Client: The target is a chalcone isomerase domain-containing protein from Burkholderiales.

Target sequence: MKNIAAGARAVCATALFFLMNVGAQPAETGTPLPGMQLAGQGSLRFLGFEIYRARLWVSPGFQPEDYAAHPLALELAYRRDFTAQAIAQRSIEEMRRVGPFTAQQATRWQQALQAALPDVKAGDRLTGLYRPGAGTVFQLQGRTVGEVADPAFARLFFGIWLSPQTSEPGLRQSLLAARTPGQP

Starting binder: SAEDDRAIDIILTLFIADSVPPEALGAIIDTTRRLIRSVRADPDGDPELESSLEQLLAYGQRLRREAAQ

Backbone model:
Amino acid sequence: MKNIAAGARAVCATALFFLMNVGAQPAETGTPLPGMQLAGQGSLRFLGFEIYRARLWVSPGFQPEDYAAHPLALELAYRRDFTAQAIAQRSIEEMRRVGPFTAQQATRWQQALQAALPDVKAGDRLTGLYRPGAGTVFQLQGRTVGEVADPAFARLFFGIWLSPQTSEPGLRQSLLAARTPGQP
Amino acid sequence: SAEDDRAIDIILTLFIADSVPPEALGAIIDTTRRLIRSVRADPDGDPELESSLEQLLAYGQRLRREAAQ
Repeated sequence: MKNIAAGARAVCATALFFLMNVGAQPAETGTPLPGMQLAGQGSLRFLGFEIYRARLWVSPGFQPEDYAAHPLALELAYRRDFTAQAIAQRSIEEMRRVGPFTAQQATRWQQALQAALPDVKAGDRLTGLYRPGAGTVFQLQGRTVGEVADPAFARLFFGIWLSPQTSEPGLRQSLLAARTPGQP
Repeated sequence: SAEDDRAIDIILTLFIADSVPPEALGAIIDTTRRLIRSVRADPDGDPELESSLEQLLAYGQRLRREAAQ
């Protein structure tokens, strides 16, 4: 009973990926970390409705099995409106698939993430910039709008998309397509 | 239509944020059924939208069954 509802909601919540149109352009400033390369892109759907398109930008030396050891940027081009509160609440729930954390950490991280995020509207590009050991910076259309300076949070947060435990393994595969070509 | 698109966005946002008051599930289901009828009646209706609305309906019906248990 709870597993069926939880599974559907969890799939909804990771509800987080895809982009097709802009292409990988090294000189583009939408992802402000120069020298990064497009690792892949994908679209997230919930019940057939596209929620956003995602692009993953990685640094040289990136390894998918150890994603948290390397700088990266994840750009989400939203197709629907969401409040910062909704994004934060769902992100914390999805992080539990990635690894354990205490109830105190969950409360603190949800509050910090909600404060760091904007509300998003259809057409917005929200980018998470990850720097190992430092945390996550959030940008809206390339402008910094918030930060959660907590490395433990950031590892779990990007694990929503990049961990083998993600609720969206097909999307993870699409985001990592340049690193694992031909993977079954 | 613009009104139908807005209704879909509201329902999706509520489902994704897990913010559906249980007393609202009936109205959401009724609205989704109306949207399905509207797409079916439209000569230019999008079959992919119809299929997606059917999935949305099934999701809402499942939530209502679970709330009743």

Consultant: Every structure and outcome here is a computed prediction, untested by experiment.

Client: In the first round, which direction does predicted binding move when binder Leu56 goes to Met?

Consultant: Upward, so the Met56 design becomes the reference. From the binder's third helix, both side chains rest against target Phe49. Flexible, unbranched methionine may fit the ring more comfortably, but the unchanged contact doesn't explain the gain.

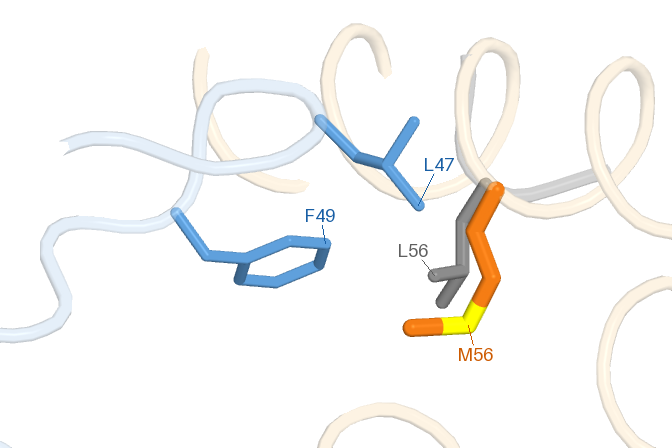
Leu56 to Met beside target Leu47 and Phe49, with the old side chain gray, the new one orange and target residues blue. Here and below, any dashes link polar atoms that lie close in one sampled model; the discussion ignores those that don't recur across predictions.

Client: Say what Phe15 to Tyr, in the binder's first helix, does to the interaction with the target.

Consultant: Nothing notable; the modelled interaction holds, and the reference keeps Phe15. Either ring lies against target Phe46, although the binder's pose shifts. The added hydroxyl seems to bring no benefit.

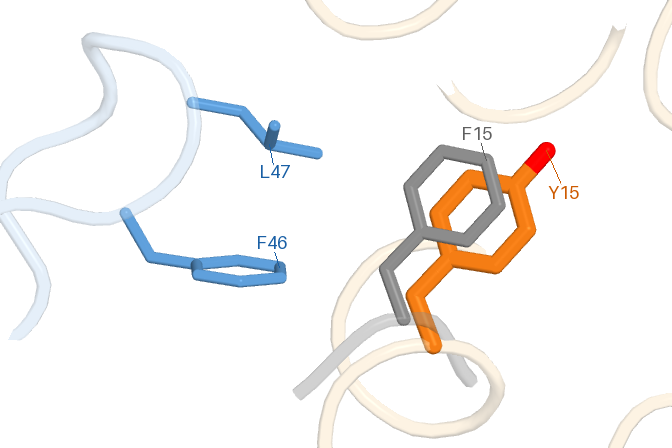
Phe15 to Tyr, with target Phe46 and Leu47.

Client: Does the binder with Gln55 to Tyr bind less well than the reference?

Consultant: Yes, less well by prediction, so Gln55 stays. This third-helix position still touches target Leu47, but the binder repositions, and its Ile16 meets target Ala15 and Leu16. The bulky ring may be hard to accommodate in the earlier arrangement.

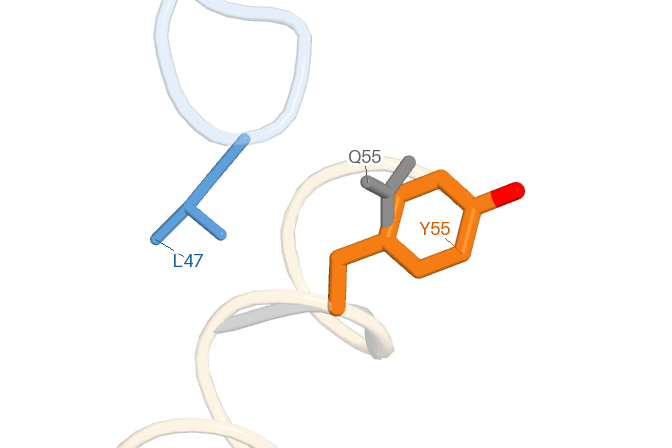
Gln55 to Tyr near target Leu47, with the old binder laid onto the new pose.

Client: Which way does binding move with binder Asp9 to Phe?

Consultant: Steeply downward in the prediction, and the edit is dropped. Asp9, on the first helix, lies against target Arg80 and forms a salt bridge with it. Phenylalanine has no charge to offer the arginine, which is a plausible cause, though the variant cannot be placed reliably enough to read its contacts.

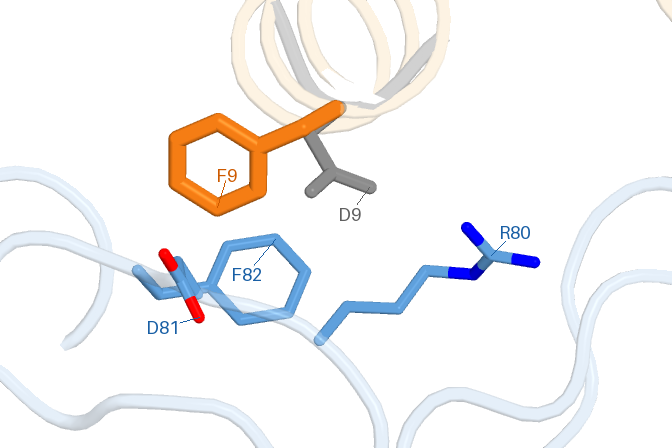
Asp9 to Phe near target Arg80, Asp81 and Phe82, with the variant laid onto the earlier design's pose.

Client: Tell me what Leu12 to Trp, in the binder's first helix, does to the interaction.

Consultant: It loosens the computed interaction, so Leu12 remains. Leucine sits among target Phe46, Phe49 and Arg80. Tryptophan keeps those partners, reaches target Ile51 and hydrogen-bonds to the Phe46 backbone, while binder Gln55 gains a hydrogen bond to the backbone of target Gly48. However, binder Thr13 and Ile16 lose touch with target Phe82 and Arg90, respectively. The large ring probably makes its new contacts at its neighbours' expense.

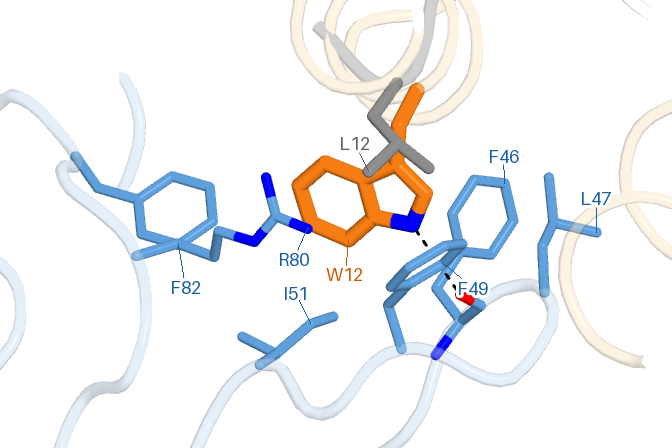
Leu12 to Trp among target Phe46, Phe49, Ile51 and Arg80, with the old binder laid onto the new pose.

Client: Does the binder with Leu12 to Pro bind less well than the reference?

Consultant: Yes, it is predicted to bind far less well and is set aside. Proline still meets target Phe49 and Arg80 but loses Phe46. The pose changes, and binder Ile8 leaves target Phe49. A new backbone hydrogen bond between binder Asp9 and target Arg80 doesn't make up for this. Proline lacks the amide hydrogen a helix relies on, so it may also distort the first helix.

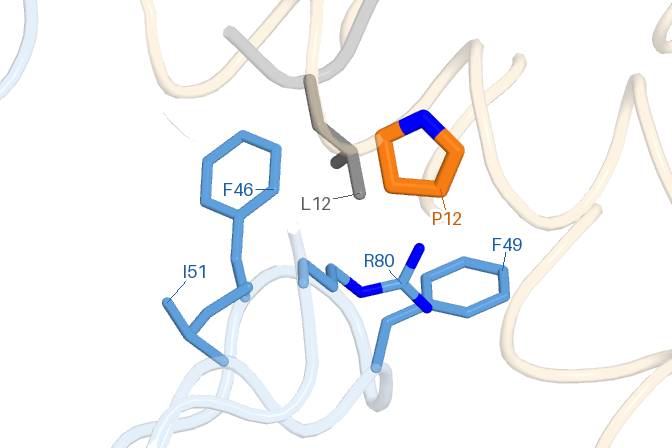
Leu12 to Pro, with target Phe46, Phe49, Ile51 and Arg80.

Client: Which direction does binding move with binder Gln55 to Ser?

Consultant: Nowhere; predicted binding stays flat, and the reference is unchanged. Serine touches target Leu47 as glutamine does, suggesting that this contact doesn't need a long side chain.

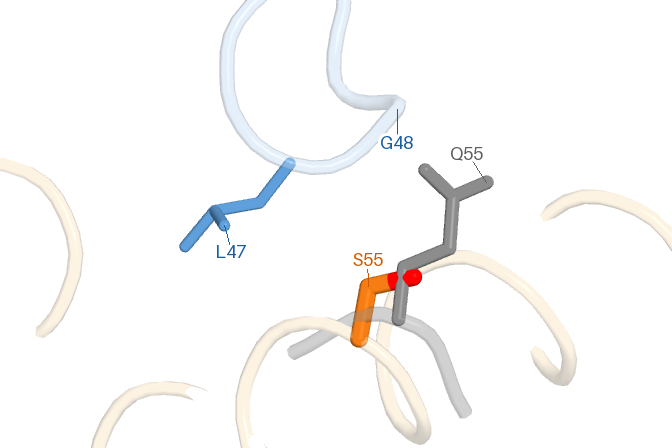
Gln55 to Ser beside target Leu47 and Gly48.

Client: Say what binder Gln55 to Asn does to the interaction.

Consultant: Nothing notable; it is expected to hold, and Gln55 stays. Asparagine keeps the contact with target Leu47 and adds a hydrogen bond to its backbone. Such a bond can simply replace one made with water, which may be why it earns no clear advantage.

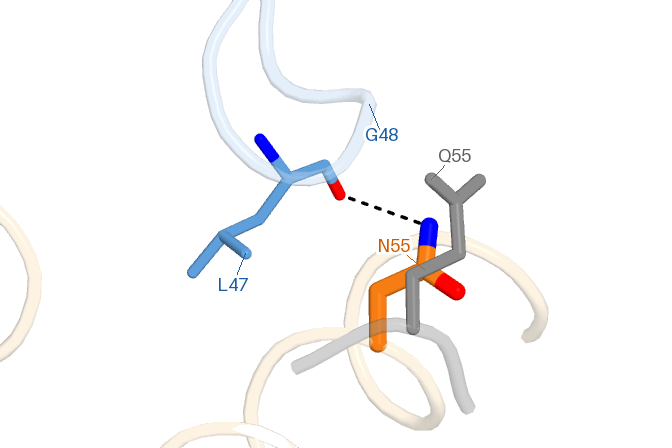
Gln55 to Asn beside target Leu47 and Gly48.

Client: Does Ile8 to Glu leave the binder holding the target less well than the reference?

Consultant: Yes, far less well in the prediction, so Ile8 is kept. From the first helix, isoleucine presses against target Phe49. The variant has no dependable pose, so I can only infer that a charged group is a poor partner for that nonpolar ring.

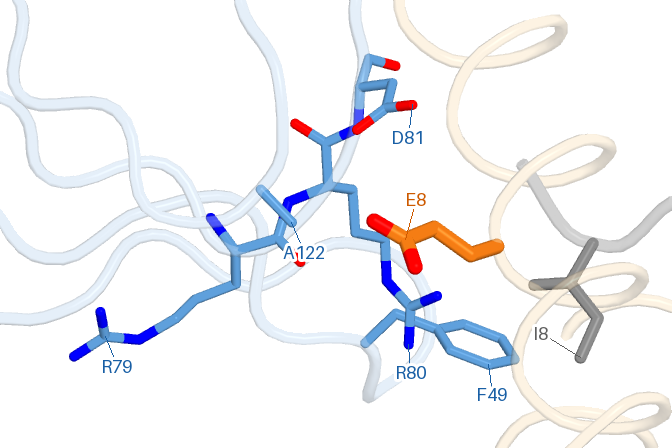
Ile8 to Glu near target Phe49, Arg79, Arg80 and Asp81, with the variant laid onto the earlier design's pose.

Client: And which way does binding go with binder Ile8 to Phe?

Consultant: Sharply downward, as modelled, and Ile8 again stays. This variant's placement is also too uncertain to say whether the contact with target Phe49 survives. Phenylalanine is hydrophobic, so that property alone seems insufficient; isoleucine's size and shape probably matter too.

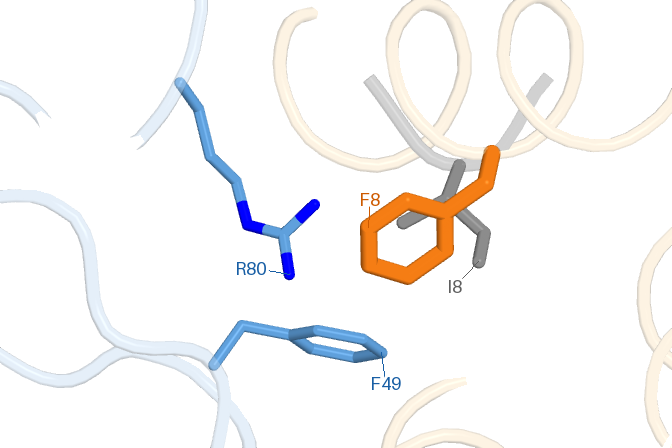
Ile8 to Phe near target Phe49 and Arg80, with the variant laid onto the earlier design's pose.

Client: What does binder Asp9 to Trp do to the interaction?

Consultant: It greatly loosens the predicted interaction, so the reference retains Asp9. Tryptophan leans on target Arg80 but cannot form the salt bridge. Binder Leu12, Thr13 and Ile16 also lose their respective contacts with target Arg80, Phe82 and Arg90. Together with the phenylalanine round at this position, that suggests the charge pair is worth having despite the like charge of target Asp81 nearby, though aromatic bulk could also be to blame.

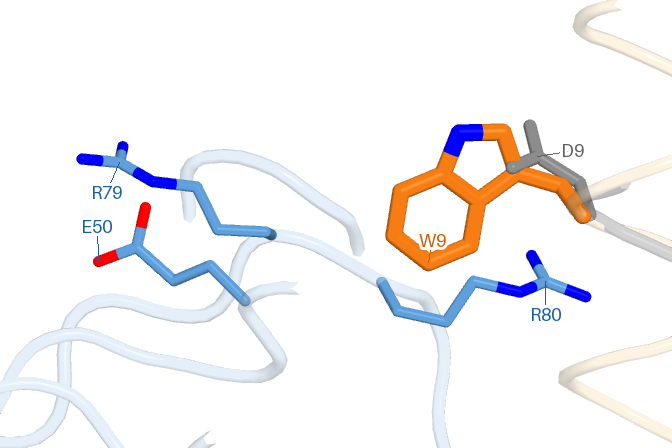
Asp9 to Trp near target Glu50, Arg79 and Arg80, with the old binder laid onto the new pose.

Client: Does the binder with Ile16 to Trp bind less well than the reference?

Consultant: No, it is predicted to bind better, and Trp16 joins Met56 in the reference. Near the end of the first helix, isoleucine contacts target Phe46, Ile51, Phe82 and Arg90, with a backbone hydrogen bond to that arginine. Tryptophan preserves all this and extends to target Ile87. This largely hydrophobic patch appears to have room for a broad ring.

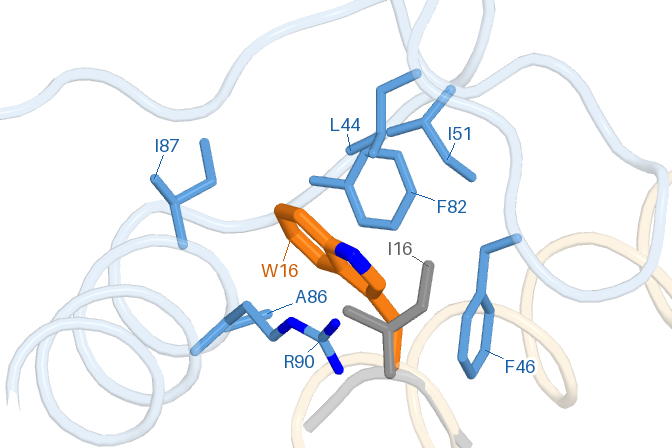
Ile16 to Trp among target Phe46, Ile51, Phe82, Ile87 and Arg90.

Client: Which direction does binding move with Thr13 to Asp, in the binder's first helix?

Consultant: Strongly upward in the prediction, so Asp13 is carried forward. Threonine only rests against target Phe82. Aspartate keeps that contact and hydrogen-bonds to both the backbone and side chain of target Thr83. A carboxylate is well suited to accepting bonds from an amide and a hydroxyl together, and probably anchors this target loop. Binder Asp9, Leu12 and Trp16 also pick up target Asp81, Phe82 and Ala86, respectively, while binder Tyr59 loses target Phe46.

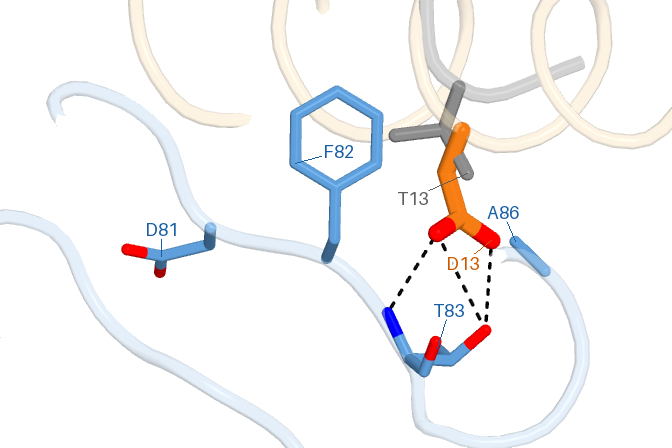
Thr13 to Asp, with target Asp81, Phe82, Thr83 and Ala86.

Client: Say what binder Trp16 to Phe does to the interaction.

Consultant: Nothing notable; the computed interaction holds, and Trp16 stays. In the current reference, tryptophan touches target Leu44, Phe46, Phe82, Ala86 and Arg90. Phenylalanine gives up only Ala86, so the smaller ring seems to cover what matters.

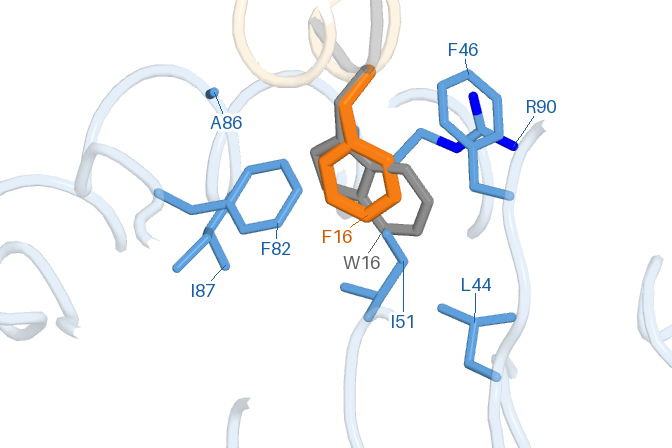
Trp16 to Phe among target Leu44, Phe46, Phe82, Ala86 and Arg90.

Client: Does the binder with Leu12 to Ile bind less well than the reference?

Consultant: Yes, far less well by prediction, so Leu12 is retained. Isoleucine keeps target Phe49 and Arg80 but misses Phe46 and Phe82. Binder Asp9 also parts from target Asp81, although binder Tyr59 regains target Phe46. Isoleucine has the same atoms as leucine but branches closer to the backbone, which likely keeps it from spanning these rings.

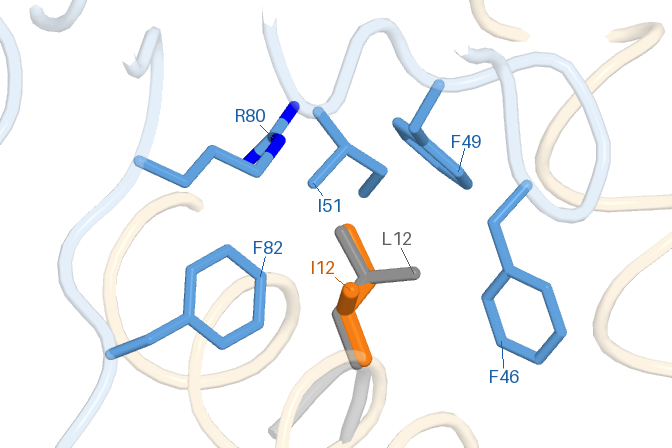
Leu12 to Ile among target Phe46, Phe49, Arg80 and Phe82, with the old binder laid onto the new pose.

Client: Which design comes out best overall?

Consultant: The one combining Leu56 to Met, Ile16 to Trp and Thr13 to Asp. It is predicted to bind far better than the starting design, with a confidently modelled interface.

Final binder: SAEDDRAIDIILDLFWADSVPPEALGAIIDTTRRLIRSVRADPDGDPELESSLEQMLAYGQRLRREAAQ

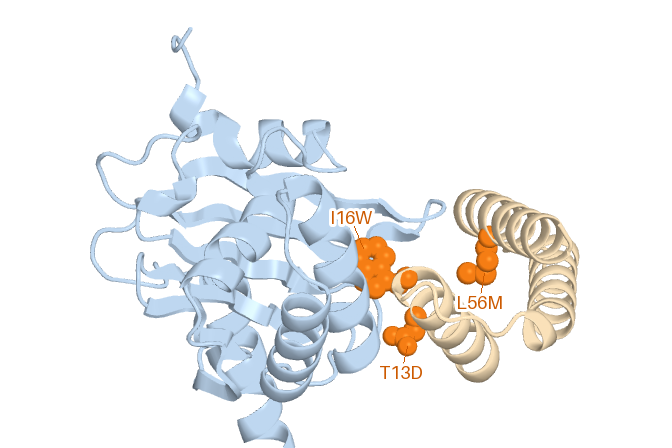
The whole final complex, with the target pale blue, the binder pale orange and the side chains that differ from the start as orange spheres.

Client: So what does this target want from a binder?

Consultant: The predictions favor closely fitted hydrophobic side chains against target Phe46, Phe49 and Phe82, with polar anchors alongside. On the binder's first helix, that means isoleucine at 8, leucine at 12 and an aromatic ring, tryptophan or phenylalanine, at 16. The anchors are binder Asp9, paired with target Arg80, and binder Asp13, hydrogen-bonded to target Thr83. On the third helix, methionine at 56 is preferred over leucine against target Phe49.

Other binder positions are more forgiving: 15 accepts phenylalanine or tyrosine, and 55 accepts glutamine, serine or asparagine. The predictions disfavor glutamate or phenylalanine at 8, aromatic rings at 9, tyrosine at 55, and tryptophan, proline or even isoleucine at 12.